Tuning a minibinder against an N-acetyltransferase domain

The target is an N-acetyltransferase domain-containing protein from Acidobacteriota.

Target sequence: MNLRIEPLTRIHNRKAFSCSDETVDQFLRQKAMQDQELDLSRTMVLTNTAHDPTGIIGYHTLAITQIPQEQIPNDRPKIKRGIPVILLGQLGIDSEYQGMGYGERMLTDAQSRVCDIAAKVGVRAMILDARTERLASWYESHGFIRLAGSMRMVKRIETIKLEFL

Starting binder: MSKEERLMKGLLAYFKTRNKKRVKKLKSGDEEEIKKLAKMLIEVYQMTEEQFKKFVKLLKKNGVIDKEVKEKLKKIYEEYKKENQ

A model of the two together, with the target as the first chain:
């Protein structure tokens, strides 16, 4: 077994990827390469190069965006400009590999990369929109805080740094 | 700090502060949960023997596992080594 987390390229078999969420499947199959080529996001894939170097075990997609400060709970000092954040736009694990810890591995990788980005440019939080209540609970177990009345979840950069640095 | 060390810290923070249900199962000696943890560290995180021993020691130091579970994890790693030599 030789697991790698590497940039998505045309050698990766996106068509064969299937998780339990059709939106996540279709993003990888139809949008991920296009968005990456347009510099709208970056997609990282988990592969086992000792078995099938083209097979995608899991993936995540990161992008930069801005949010109103009000979406970051208890954020100080008061800032009236849009707040720079990293969006975890997609996270998916192939059904054959679910329940084995690969989701945690990809989410830890994503947060580690946010630390690298935050060292070079201003990033105040990491955000995502949970697709189900079950996933929202899973993200809460990783320190994300859910916004009231919303599926949007936020983890402050200071929390990520405390956990990873 | 190396990328491996950063990932290990993030994983420790997850067990130490966030995953109380899984920690409870580990502390009760749940054999399936212990096997799942070992498999995750070995196969998903691809920890070397030194990294595995260090991480398991950190889990015990931080109250995530007790001595009995630590020894079970170490035995599982030794069995993995034999099967993959």
């Amino acid at each position: 077994m030789n697991l790698r987390i590497e940039p998505l390229t045309r050698i990766h078999n996106r068509k064969a990827f299937s998780c339990s969420d059709e939106t996540v499947d279709q993003f990888l199959r139809q949008k991920a390469m296009q968005d990456q080529e347009l510099d709208l996001s970056r997609t990282m894939v988990l592969t086992n190069t000792a078995h099938d170097p083209t097979g995608i075990i899991g993936y995540h997609t990161l992008a930069i965006t801005q949010i109103p400060q009000e979406q970051i709970p208890n954020d100080r000092p008061k800032i009236k400009r849009g707040i720079p954040v990293i969006l975890l736009g997609q996270l998916g694990i192939d059904s054959e590999y679910q329940g084995m810890g690969y989701g945690e591995r990809m989410l830890t990788d994503a947060q580690s990369r946010v630390c690298d980005i935050a060292a070079k440019v201003g990033v105040r939080a990491m955000i995502l929109d949970a697709r189900t209540e079950r996933l929202a609970s899973w993200y809460e177990s990783h320190g994300f805080i859910r916004l009231a009345g919303s599926m949007r979840m936020v983890k402050r950069i200071e929390t990520i740094k405390l956990e990873f640095l | 700090m190396s990328k491996e060390e950063r990932l290990m810290k993030g994983l420790l923070a997850y067990f130490k502060t966030r995953n109380k249900k899984r920690v409870k199962k580990l502390k009760s000696g749940d054999e399936e949960e212990i096997k799942k943890l070992a498999k995750m560290l070995i196969e998903v995180y691809q920890m070397t023997e030194e990294q595995f021993k260090k991480f398991v020691k950190l889990l015990k130091k931080n109250g995530v596992i007790d001595k009995e579970v630590k020894e079970k994890l170490k035995k599982i790693y030794e069995e993995y080594k034999k099967e993959n030599q």

All structures and binding effects described here come from computation, not from measurement.

1. Q: What does K9R do in the binder's first helix? A: Predicted binding is about the same. Both side chains hydrogen-bond to the backbone of target L165, and arginine adds contact with neighboring F164 to no clear benefit. The starting design remains the incumbent.

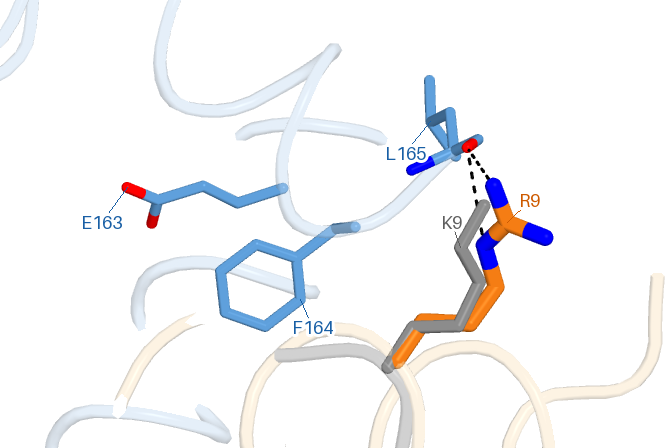
K9R beside target E163, F164 and L165, with the old side chain gray, the new one orange and target residues blue. In every panel, a dashed line is a polar contact in that particular model; a bond that most other predictions lack is treated as absent in the text.

2. Q: How does Q46D fare, in the loop after binder helix 3? A: Computed binding goes down. Aspartate keeps the hydrogen bond to the backbone of target L3 but trades contact with target N2 for target M1, while binder Y14 loses touch with target E104. A shorter, charged side chain may suit this spot less well. Q46 stays.

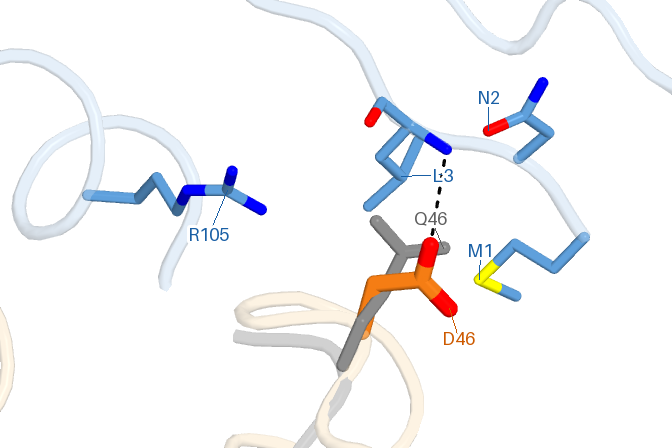
Q46D with target M1, N2 and L3.

3. Q: What happens when helix 1 takes Y14H and R18G together? A: The pair is predicted to improve binding. Y14 rested against target E104, S141 and H142; histidine still lies against the last two and forms hydrogen bonds to E104 and the S141 backbone. Glycine gives up R18's salt bridge to target E163 and only grazes S141. The new hydrogen bonds may outweigh that loss, but neither swap is tested alone. This mutant becomes the incumbent.

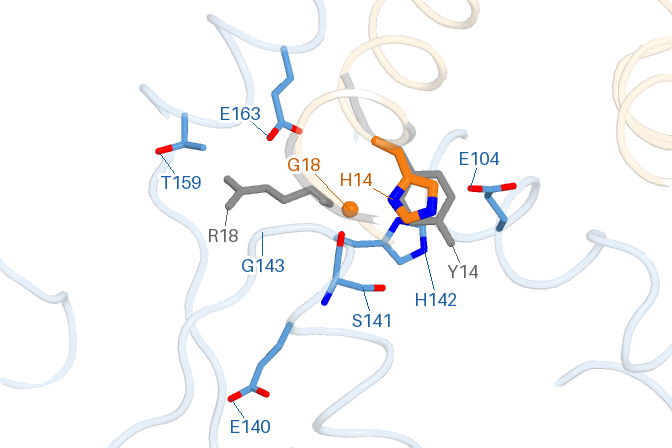
Y14H and R18G near target E104, S141, H142 and E163.

4. Q: And if the new histidine is swapped, H14R? A: Predicted affinity hardly moves. Arginine keeps the bond to the target's S141 backbone and exchanges the E104 bond for a salt bridge with E163, while approaching the positively charged K155. Gains and costs plausibly cancel, and H14 is retained.

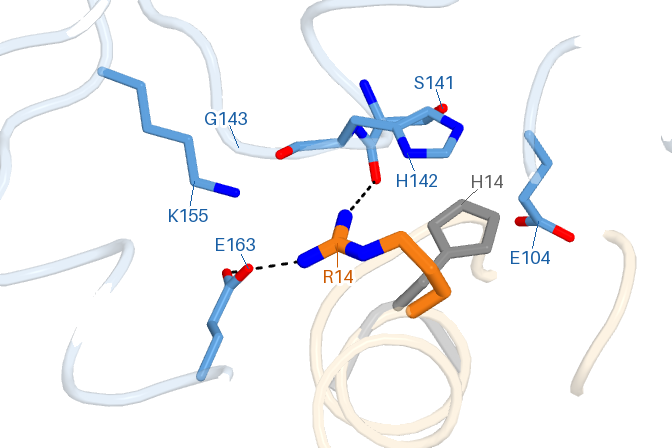
H14R among target E104, S141, K155 and E163.

5. Q: What is the effect of A13L, also in helix 1? A: It is computed to be highly unfavorable. Alanine sits against target E163, whereas the leucine mutant cannot be placed on the target with confidence. There may be too little room for a larger side chain. The incumbent stands.

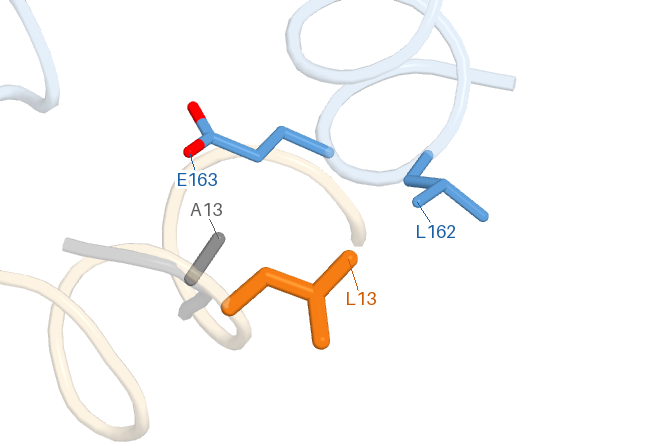
A13L next to target L162 and E163.

6. Q: How do E43K and Y45Q perform together in helix 3? A: Predicted binding is much weaker. E43 lay against target M1 and Y45 against target R105, but their replacements only brush those partners. Binder H14 also loses its bonds to target E104 and S141, finding Q111 instead. The interface appears to shift, though the blame cannot be divided. Both swaps are dropped.

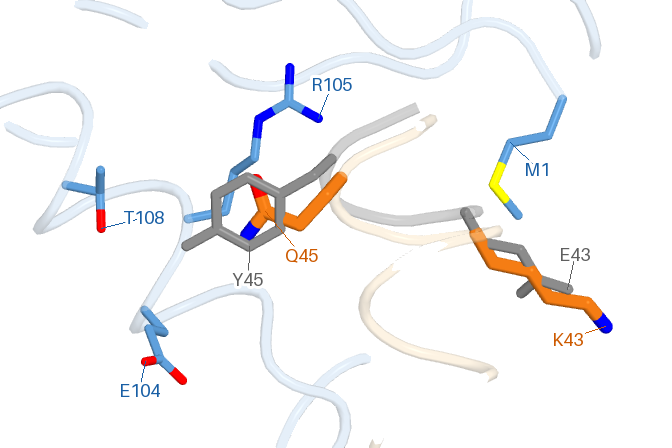
E43K and Y45Q with target M1, R105 and T108.

7. Q: What follows from G10R in helix 1? A: The swap is expected to reduce affinity sharply. Glycine makes only faint contact with target E163 and F164, and with arginine no reliable bound structure emerges. A long, charged side chain may be hard to accommodate where the helix passes so close to the target. G10 stays.

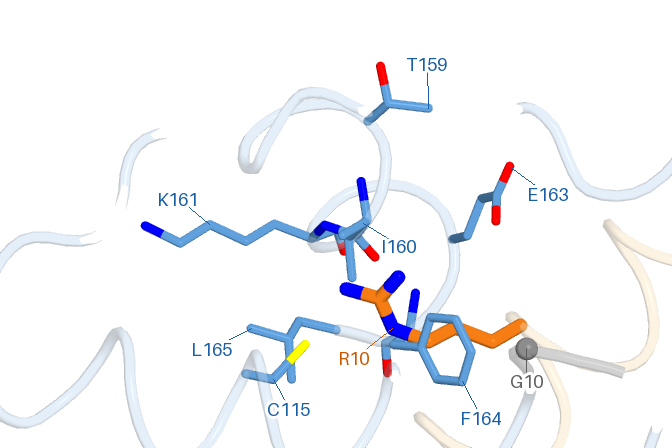
G10R laid onto the earlier design's pose, near target E163, F164 and L165.

8. Q: Back at binder position 9, what does K9M do? A: It is predicted to impair binding, so the lysine is kept. Methionine touches target F164, as K9 does in the incumbent, but its side chain cannot donate a hydrogen bond to the L165 backbone. Since lysine and arginine both make that bond and fare alike, it probably matters.

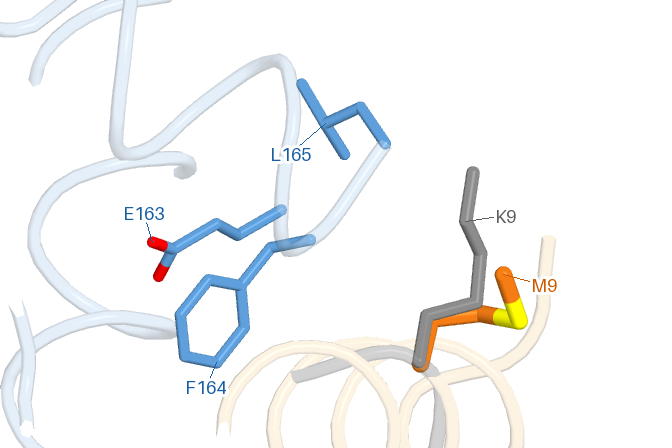
K9M beside target F164 and L165.

9. Q: Where does V44A in helix 3 lead? A: Computed binding drops steeply. Valine nestles against target Y102 and R105; alanine touches G101 and Y102 but no longer reaches R105. Binder K9 also loses contact with target F164, and H14 its bond to E104. Valine's two methyl groups likely fill space that helps seat the binder, and V44 stays.

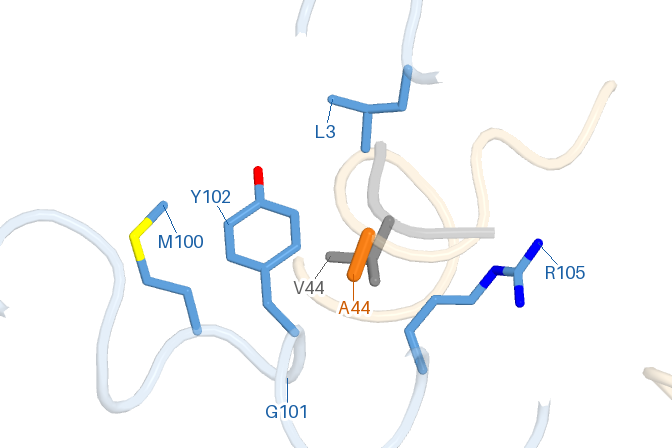
V44A with target G101, Y102 and R105.

10. Q: What about R6N combined with L7A in helix 1? A: This mutant is computed to be very unfavorable and is set aside. In the incumbent, R6 hydrogen-bonds to the side chain and backbone of target S112, forms a salt bridge with D116 and lies along F164 and L165, while L7 touches T108. With both shortened, the binder has no dependable placement, and either loss could be responsible.

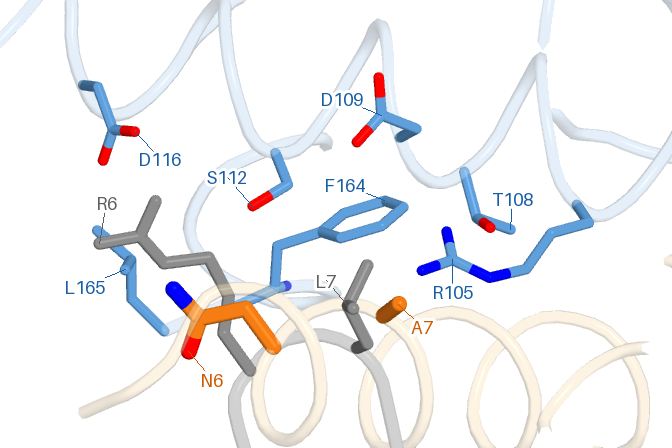
R6N and L7A near target T108, S112 and D116.

11. Q: How does R6E fare when paired with Y45F in helix 3? A: Predicted binding is far weaker. Glutamate forfeits R6's contacts and puts a negative charge near target D116, which now pairs with binder K3. F45 meets target R105 as tyrosine did, while binder H14 loses both hydrogen bonds. Charge repulsion is a reasonable suspect, though this pair cannot establish it. Neither swap is carried forward.

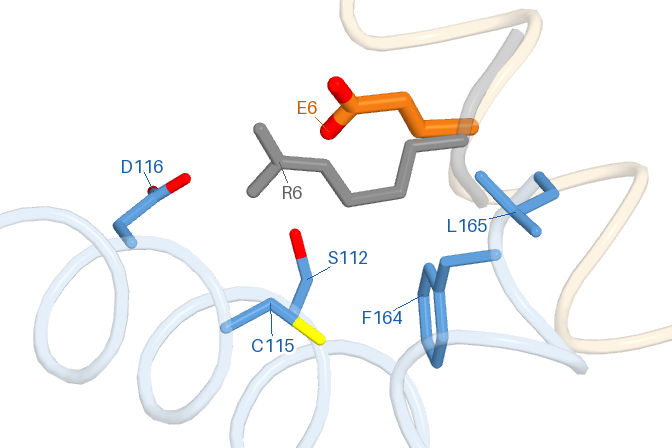
R6E facing target S112 and D116.

12. Q: What does L7I do by itself? A: It is expected to enhance affinity. Isoleucine keeps leucine's contact with target T108 and also reaches R105. Branching closer to the backbone may fit the surface of this target helix more snugly. I7 joins H14 and G18 in the incumbent.

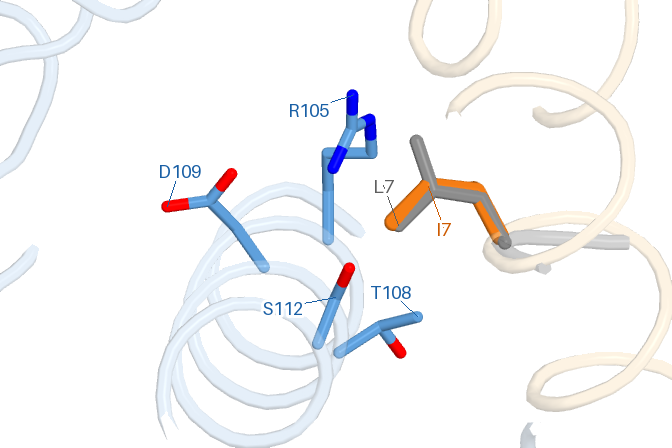
L7I against target R105 and T108.

13. Q: What comes of G10I with H14S in helix 1? A: Computed binding goes down. Isoleucine touches target T108, Q111, S112 and F164, so some bulk can fit at position 10. Serine, however, keeps only the E104 bond, abandoning S141 and H142. Binder M1 and R6 also leave target L165, and I7 leaves R105. Either swap could carry the cost, and the incumbent holds.

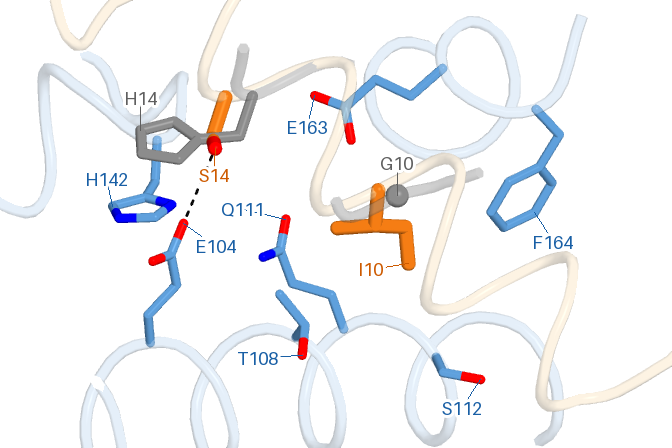
G10I and H14S among target E104, T108, S112, H142 and F164.

14. Q: How does E43D in helix 3 compare? A: Predicted binding is essentially unchanged. Aspartate touches target M1 just as glutamate does, suggesting that the length of the acidic side chain matters little. E43 is kept.

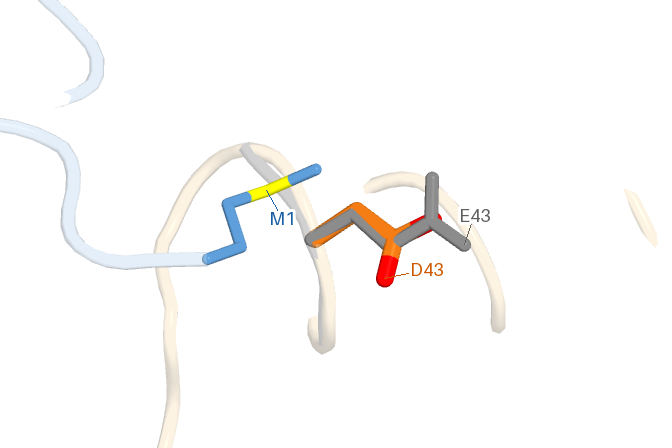
E43D next to target M1.

15. Q: What does Y45F do on its own? A: Predicted binding is stronger, and the mutant becomes the incumbent. Phenylalanine keeps tyrosine's contact with target R105 and adds E104, perhaps because the ring settles closer without its hydroxyl. Target E104 meanwhile loses its hydrogen bond with binder H14 and its salt bridge with binder R22, so the contacts explain the gain only partly. The result also points to R6E as the likelier liability in mutant 11.

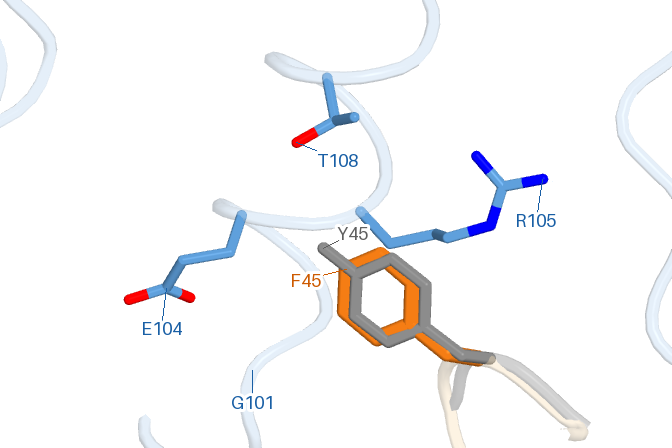
Y45F with target E104, R105 and T108.

The best design overall carries L7I, Y14H, R18G and Y45F. Its modelled interface is confident, and its predicted binding is much stronger than that of the starting binder.

Final binder: MSKEERIMKGLLAHFKTGNKKRVKKLKSGDEEEIKKLAKMLIEVFQMTEEQFKKFVKLLKKNGVIDKEVKEKLKKIYEEYKKENQ

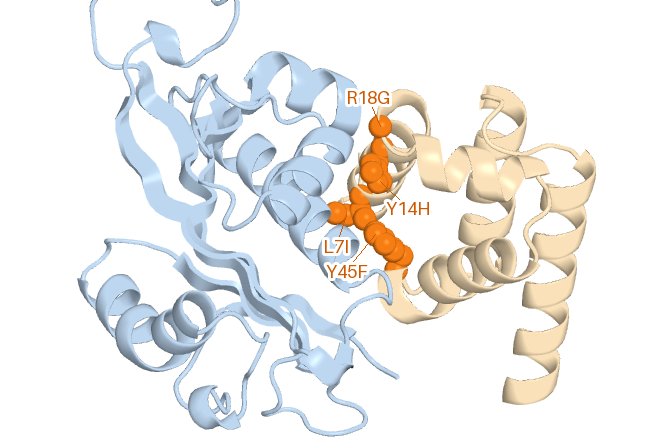
The final complex, with the target pale blue, the binder pale orange and the side chains that differ from the start as orange spheres.

What does this target want from a binder? In helix 1, the predictions favor arginine at 6 to engage target S112 and D116, isoleucine at 7 against T108, and lysine or arginine at 9 to bond with the L165 backbone. They favor small residues at 10 and 13, near target E163. At 14, histidine or arginine can bond to the S141 backbone and touch H142, with glycine at 18 alongside.

In and just after helix 3, the predictions favor valine at 44 and phenylalanine at 45, giving nonpolar cover to the target's Y102, E104 and R105. Glutamine is preferred at 46, bonding to the backbone of target L3, and either acidic residue serves at 43.

They disfavor arginine at 10, leucine at 13, methionine at 9, alanine at 44 and aspartate at 46. Replacing R6, especially with an acid facing target D116, also looks costly, as do E43K with Y45Q and G10I with H14S, though that evidence comes only from paired swaps.